The site on coenzyme PQQ synthesis protein D (PqqD) posed a mixed chemical problem. Its helices presented nonpolar side chains bordered by charged ones, and beside them ran a glycine-containing loop with exposed peptide groups. A binder had to cover the greasy surface while offering partners to any polar groups it shielded from water.

The target sequence was: MKMIDITDRLNFEENSCLIIKGKEIEVNSDAPSMLKVLQFMSGDAGAKEVNEAYETLFPEESREKLAKLKLSFDDLIVVIKAAVELITGEKQEKE

The starting design, an 85-residue helical minibinder, was: GEEELERRLWELYRLANRAYIEAFGEPLGKSREKVREYVLGLLDPKASRGMVEFQLFPIELAARHSPEARRRLEAFKRRIERARQ

Folding the sequences together gives this model.
């Protein structure tokens, strides 16, 4: 049986968060979550796929905070895109 | 028109697909028939701007790794915007 401990080869990153109106919104930043989200965004995406991406990217606590903001659909898409940019490191100039 | 937008999207997909595989390990996977459905969806007057952006976002992410794909994507987005008016 071959086993290898690769802990020292990994760069664990903690606390990926968006800031919206001063509130910290945690984002699921693990690779499986990112892959699921990109799968939902490719294809014949509709409202169902948006909701699935939202539920995948944001843990329940984050979704409770986001629900209180009463975001429009277009604003929710902005939030989803920002979350994906955060976890992939693919940020664009925003300011 | 619609056929021209479909062709341009397919060409963009080929460029961006190579970059997408490099970044994410999987192809975008779109067939030509699926590309037609995307173009019709992008031109649907009931589709919000946010939905259009959501549908294009994987290509946008992949295009960040290809200056040529980025230029084509931006030009394609402008053509879609004009067609939706």
């Amino acid at each position: 049986m071959k086993m290898i401990d690769i802990t020292d080869r990994l760069n664990f990153e903690e606390n990926s968060c968006l800031i919206i109106k001063g509130k910290e919104i945690e984002v699921n930043s693990d690779a499986p979550s990112m892959l699921k989200v990109l799968q939902f965004m490719s294809g014949d995406a509709g409202a169902k796929e948006v909701n699935e991406a939202y539920e995948t990217l944001f843990p329940e606590e984050s979704r409770e905070k986001l629900a209180k903001l009463k975001l429009s659909f277009d604003d929710l898409i902005v939030v989803i895109k920002a979350a994906v940019e955060l976890i992939t490191g693919e940020k664009q100039e925003k300011e | 028109g619609e056929e021209e937008l479909e062709r341009r999207l397919w060409e963009l997909y080929r460029l961006a697909n190579r970059a997408y595989i490099e970044a994410f390990g999987e192809p975008l996977g779109k067939s030509r028939e699926k590309v037609r459905e995307y173009v019709l969806g992008l031109l649907d007057p009931k589709a919000s701007r946010g939905m259009v952006e959501f549908q294009l976002f994987p290509i946008e992410l992949a295009a960040r790794h290809s200056p040529e794909a980025r230029r084509r994507l931006e030009a394609f987005k402008r053509r879609i915007e004009r067609a939706r008016q």

All structures and changes in binding described here were computed, not measured.

At the start, the binder's third helix made most of the interface. Its Met51, Phe54, Phe57 and Pro58 covered a patch including target Met41, Val50, Phe73, Ile77 and Val84, while its Glu53 and Arg64 formed salt bridges with target Lys81 and Glu85, respectively. From the first helix, Phe24 leaned on target Leu38.

Modeling suggested that, with tyrosine in place of Phe54, the binder retained its affinity for the target. The phenylalanine had rested against target Met41, Ala45, Glu49, Val50, Ala53 and Ile77, and tyrosine kept all but Glu49 and Ala53. The shared aromatic ring apparently did the work, with no net benefit from the hydroxyl. The starting design remained the running best.

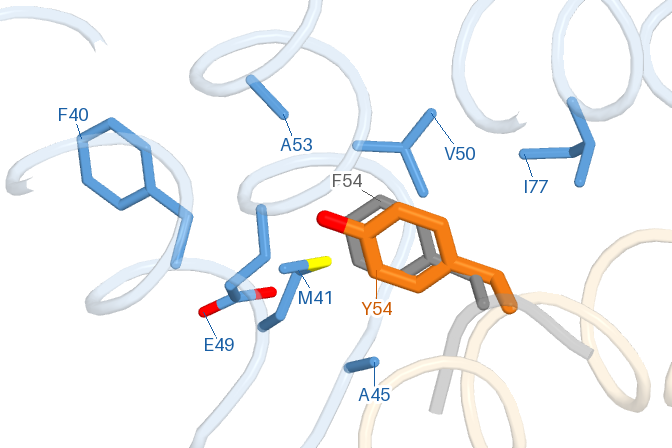
Tyrosine (orange) in place of binder Phe54 (gray), with target residues including Met41, Val50 and Ile77 in blue. Each close-up shows one of several predicted models, with close polar atoms joined by dashes; the description keeps to bonds found in a majority of the models.

If histidine were put in place of Arg49, binding would probably be about the same. Both side chains only grazed target Asp74, so the arginine seemed to have had little to lose. The mutation was not kept.

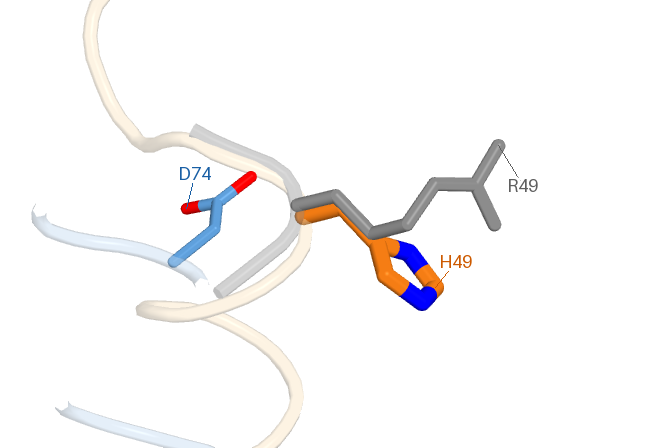
Histidine in place of binder Arg49, beside target Asp74.

The mutant with leucine in place of Phe54 looked, in the prediction, like a worse binder than the running best. It could not be placed reliably on the target, so its contacts were unknown. Presumably the smaller, branched side chain could not span the surface between target Met41, Val50 and Ile77 as a flat ring did. Phe54 stayed.

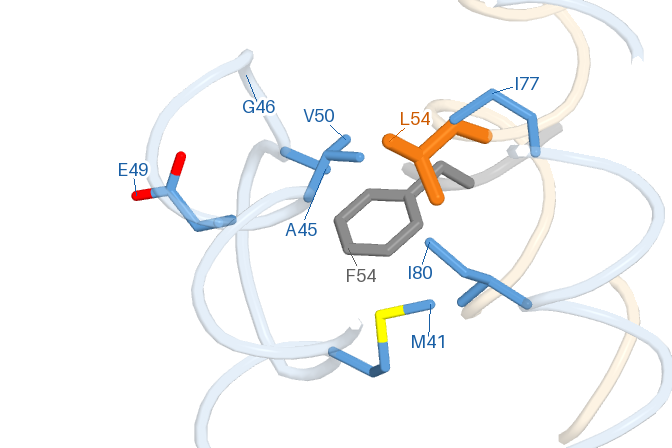
Leucine in place of binder Phe54, with target Met41, Val50, Ile77 and their neighbors.

The thing to know about phenylalanine in place of Lys34 was that it strengthened the predicted interaction. The lysine, on the second helix, had found no lasting partner, whereas the ring lay against target Asp44. Nearby, binder Leu28 and Lys30 gained hydrogen bonds to the backbone of target Gly43, and binder Met51 reached target Ala47. In exchange, binder Tyr38, Ser48 and Phe54 let go of target Gly43, Asp74 and Ala53, respectively. A lysine might seem the natural match for an aspartate, but a broad ring appeared to seat this loop better, allowing its backbone to pair with the binder. This mutant became the running best.

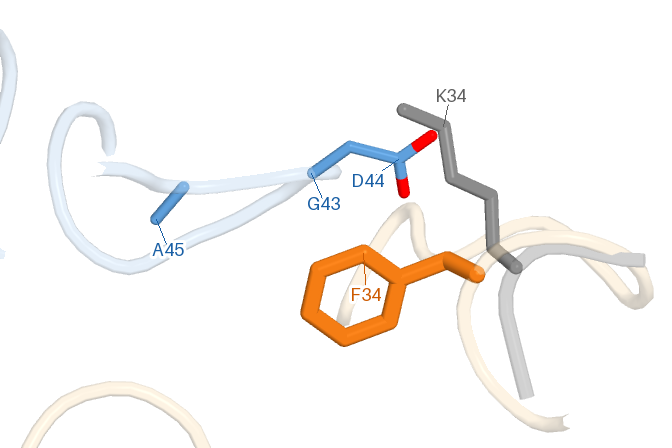
Phenylalanine in place of binder Lys34, near target Gly43, Asp44 and Ala45, with the old binder superimposed on the new pose.

Modeling suggested that, with methionine in place of Phe24, the binder lost a great deal of affinity. In the running best, the ring touched both Leu38 and Thr88 of the target; methionine kept only Leu38. The hydrogen bonds to target Gly43 also disappeared, as did the packing of binder Arg64 against target Glu85. A rigid ring bridging two target helices may have braced the interface in a way a flexible chain could not. Phe24 was retained.

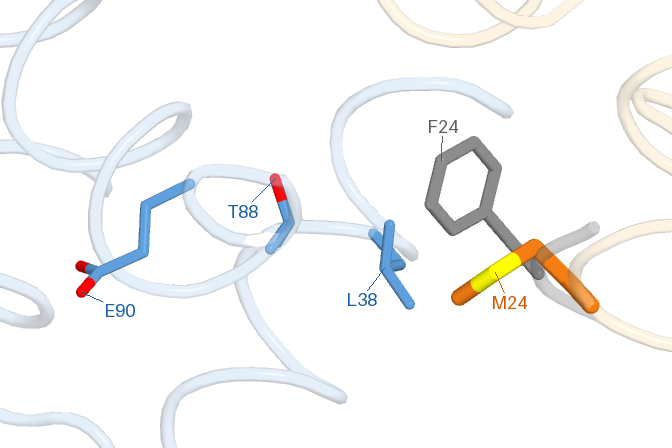
Methionine in place of binder Phe24, with target Leu38, Thr88 and Glu90.

With glutamine in place of Glu26, binding was expected to improve. The glutamate, in the loop after the first helix, had made no persistent contact, while glutamine settled against target Leu38. A neutral amide is cheaper to remove from water than a carboxylate, which plausibly let it approach that nonpolar side chain. Although binder Arg70 lost a salt bridge to target Glu93, the mutation was carried forward.

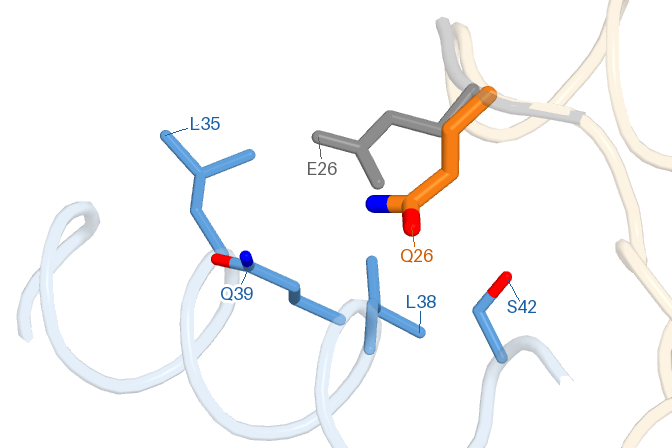
Glutamine in place of binder Glu26, with target Leu35, Leu38, Gln39 and Ser42.

Leucine in place of Phe54, tried on this new background, gave what was predicted to be a far worse binder than the running best. The ring had been touching target Met41, Glu49, Val50 and Ile77, and again the mutant had no trustworthy bound arrangement. The gains elsewhere had evidently not made the aromatic group dispensable, and the mutant was dropped.

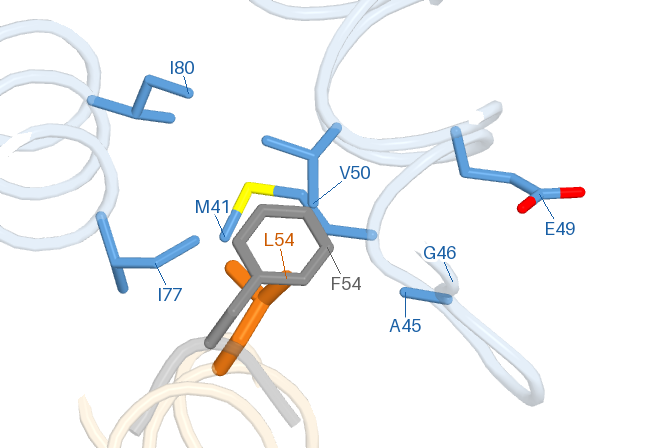
Leucine in place of binder Phe54, with target residues including Met41, Glu49, Val50 and Ile77.

The main point about lysine in place of Gln26 was that it weakened the computed interaction. Lysine left target Leu38 and merely brushed target Leu35 and Gln39. With both an acid and a base faring worse than glutamine, the position seemed to prefer a neutral side chain to either charge. Gln26 stayed.

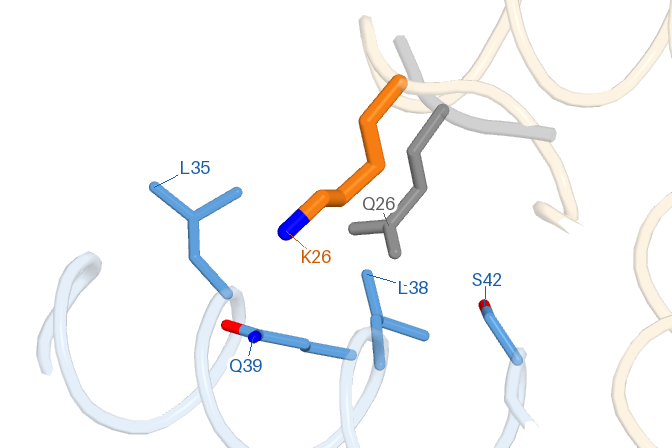
Lysine in place of binder Gln26, with target Leu35, Leu38, Gln39 and Ser42.

Modeling indicated that, with lysine back in place of Phe34, the binder lost affinity. The packing against target Asp44 vanished, binder Leu28 and Lys30 lost hydrogen bonds to the backbones of target Gly43 and Met41, and binder Gln26 came off target Leu38. Binder Lys30 gained a salt bridge to target Asp44, and binder Ser48 regained its bond to target Asp74, but binder Glu37 now sat near the like charge of that same Asp44. The reversal supported the idea that the ring organized this whole edge of the interface, and Phe34 was kept.

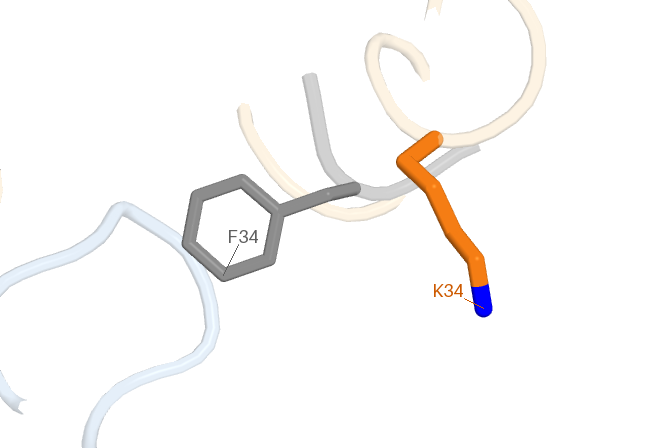
Lysine in place of binder Phe34, with the old binder superimposed on the new pose and no target residue near enough to draw.

If isoleucine were put in place of Glu53, binding would be expected to suffer severely. The mutation exchanged a salt bridge with target Lys81 for nonpolar contact with target Ile77, and binder Gln26 again lost target Leu38. Extra hydrophobic contact was apparently a poor trade on this charged rim, and a beta-branched residue may also have suited the helix less well. The running best was unchanged.

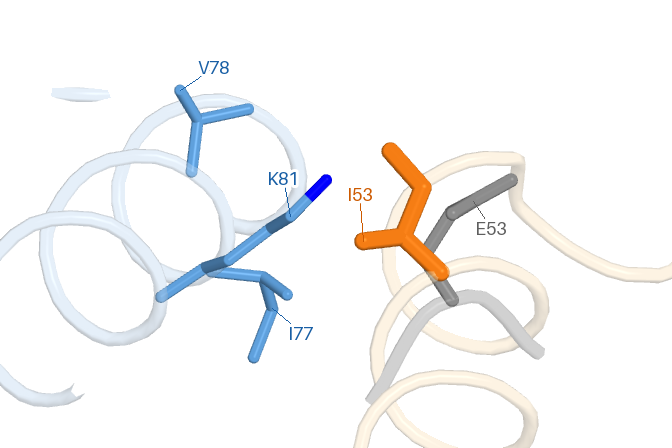
Isoleucine in place of binder Glu53, with target Ile77, Val78 and Lys81.

The mutant with phenylalanine in place of Tyr20 looked like a weaker binder than the running best in the model. This first-helix tyrosine had only skimmed target Leu38 and Met41, while phenylalanine packed against that leucine. Binder Gln26 shifted from target Leu38 to Leu35, and the backbone hydrogen bonds at target Gly43 and Met41 from binder Leu28 and Lys30 were lost. Binder Tyr38 and Ser48 recovered their original contacts. A local gain thus seemed to have cost the better seating of the target loop, and Tyr20 stayed.

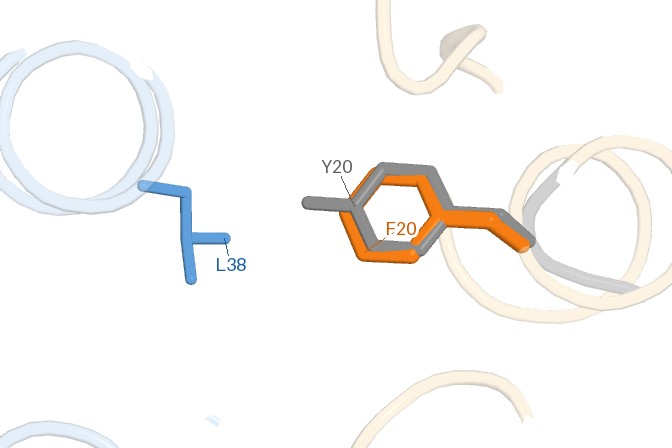
Phenylalanine in place of binder Tyr20, beside target Leu38, with the old binder superimposed on the new pose.

The thing to know about proline in place of Ser48 was that it left the predicted interaction essentially alone. By now this serine, just ahead of the third helix, made only glancing contact with target Phe73 and Asp74, so there was probably little to forfeit. Proline had no regular partner, and binder Lys30 picked up packing against target Gly43. The mutation was not adopted.

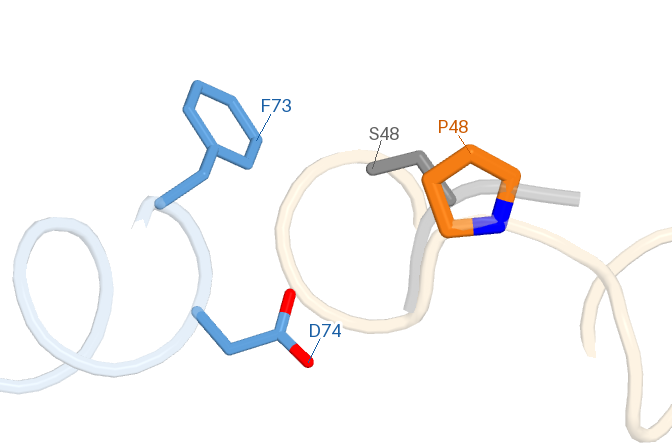
Proline in place of binder Ser48, with target Phe73 and Asp74.

With histidine in place of Tyr13, glutamate in place of Arg14 and tyrosine in place of Phe54, all introduced together, modeling suggested that the binder gained affinity. Positions 13 and 14, on the first helix, had no sustained contact with the target before or after. Tyr54 kept the packing against target Met41, Val50 and Ile77, gave up target Glu49, and hydrogen-bonded to the backbone of target Phe40. That bond was a tempting explanation, but tyrosine alone had made little difference in the starting design, and no mutant separated the three changes on this background. All three were carried forward.

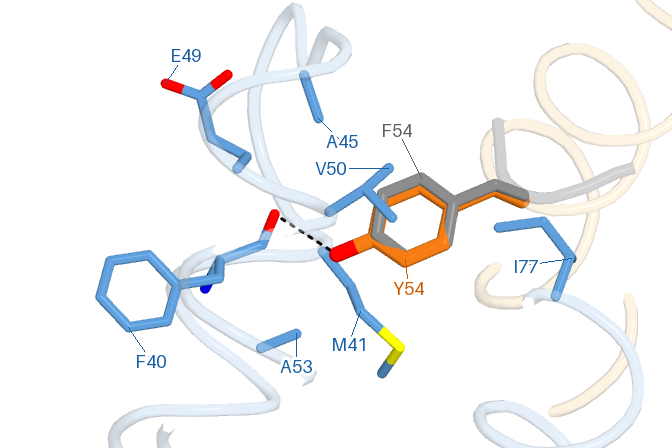
Tyrosine in place of binder Phe54, with target residues including Phe40, Met41, Val50 and Ile77.

If leucine were put in place of Ala83, binding would probably be little changed. Neither residue engaged the target from this spot on the fourth helix, and the loss of packing between binder Arg64 and target Glu85 had no evident cost. Ala83 remained.

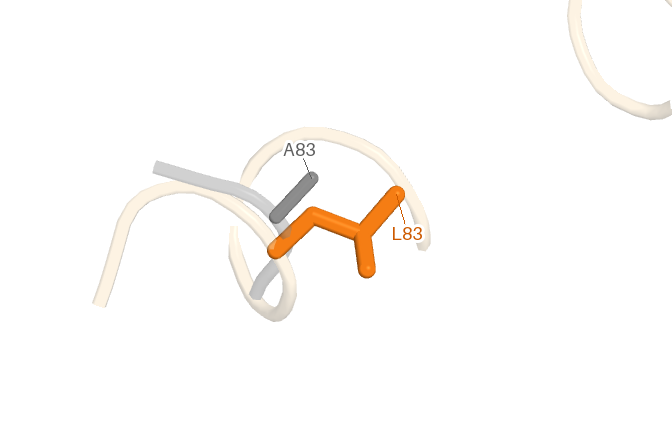
Leucine in place of binder Ala83, with no target residue near enough to draw.

The mutant with leucine in place of the binder's Tyr38 looked, by computation, like a better binder than the running best. Neither side chain held a contact with the target from this second-helix position, and binder Glu53 lost its salt bridge to target Lys81, so the contacts did not explain the gain. The result did suggest that the earlier penalty for isoleucine at position 53 involved more than a broken ion pair. This mutant became the running best.

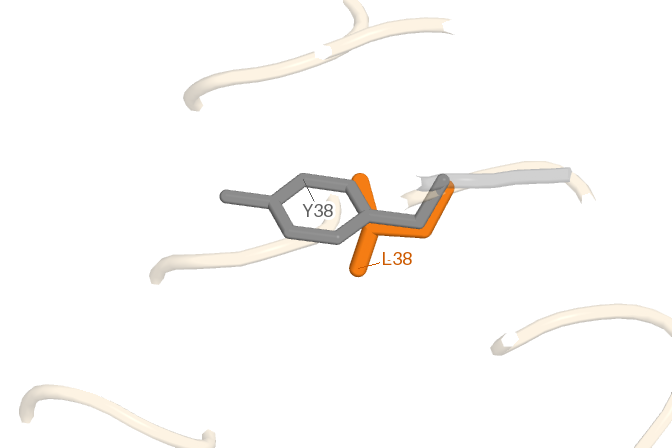
Leucine in place of binder Tyr38, with no target residue close enough to show.

What stood out about glutamine in place of Pro58 was that it greatly weakened the predicted interaction. Glutamine still touched target Met41, as proline had, and binder Lys30 and Leu61 gained contacts with that residue. However, binder Tyr54 lost both its packing against target Met41 and its hydrogen bond to target Phe40, and binder Phe24 parted from target Glu90. The compact proline may have shaped the third helix, or left room, so that the tyrosine could sit properly. The mutant was discarded.

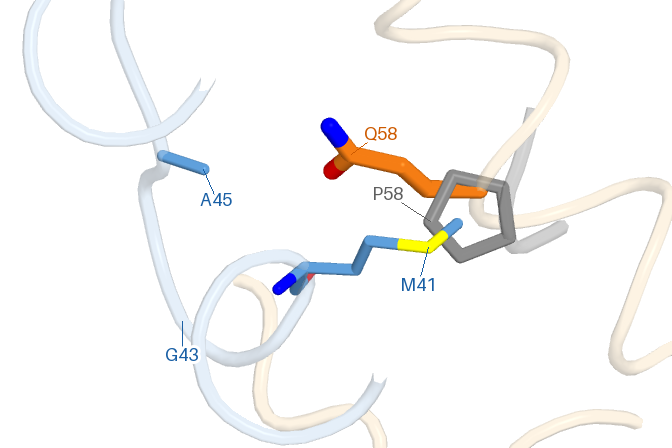
Glutamine in place of binder Pro58, with target Met41, Gly43 and Ala45.

The best design overall therefore carried His13, Glu14, Gln26, Phe34, Leu38 and Tyr54. It was predicted to bind far better than the starting design, and its interface was modeled with confidence.

Its sequence was: GEEELERRLWELHELANRAYIEAFGQPLGKSREFVRELVLGLLDPKASRGMVEYQLFPIELAARHSPEARRRLEAFKRRIERARQ

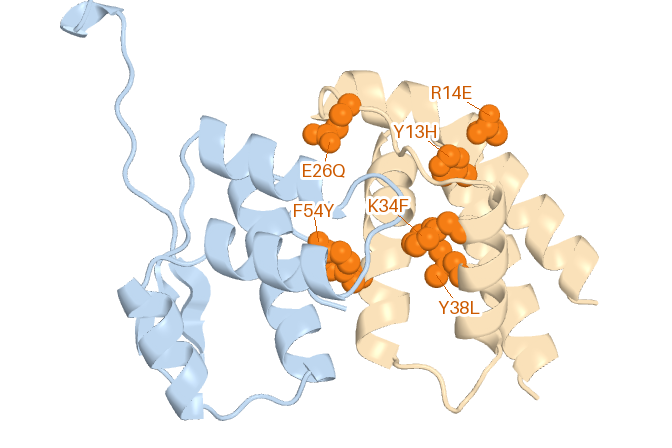
The final complex, with the target in pale blue, the binder in pale orange and the side chains that differ from the start as orange spheres.

Taken together, the predictions favored an aromatic ring at binder position 54 over target Met41, Val50 and Ile77, with proline at 58 beside it and phenylalanine at 24 against target Leu38 and Thr88. Binder Met51 and Phe57 extended the nonpolar cover, and binder Gln55, Arg64 and His65 added polar contacts, although none of these was varied. Along the target loop from Ser42 to Ala45, the favored arrangement had phenylalanine at binder position 34 and a neutral glutamine at 26, with the binder's own loop hydrogen-bonding to target Ser42, Gly43 and Asp44. The models also preferred the binder with tyrosine at 20, glutamate at 53 and, for reasons unclear, leucine at 38. They argued against leucine at 54, methionine at 24, glutamine at 58, isoleucine at 53, lysine at 34 and either charge at 26, and against buying a local nonpolar contact at the expense of hydrogen bonds to the target's backbone.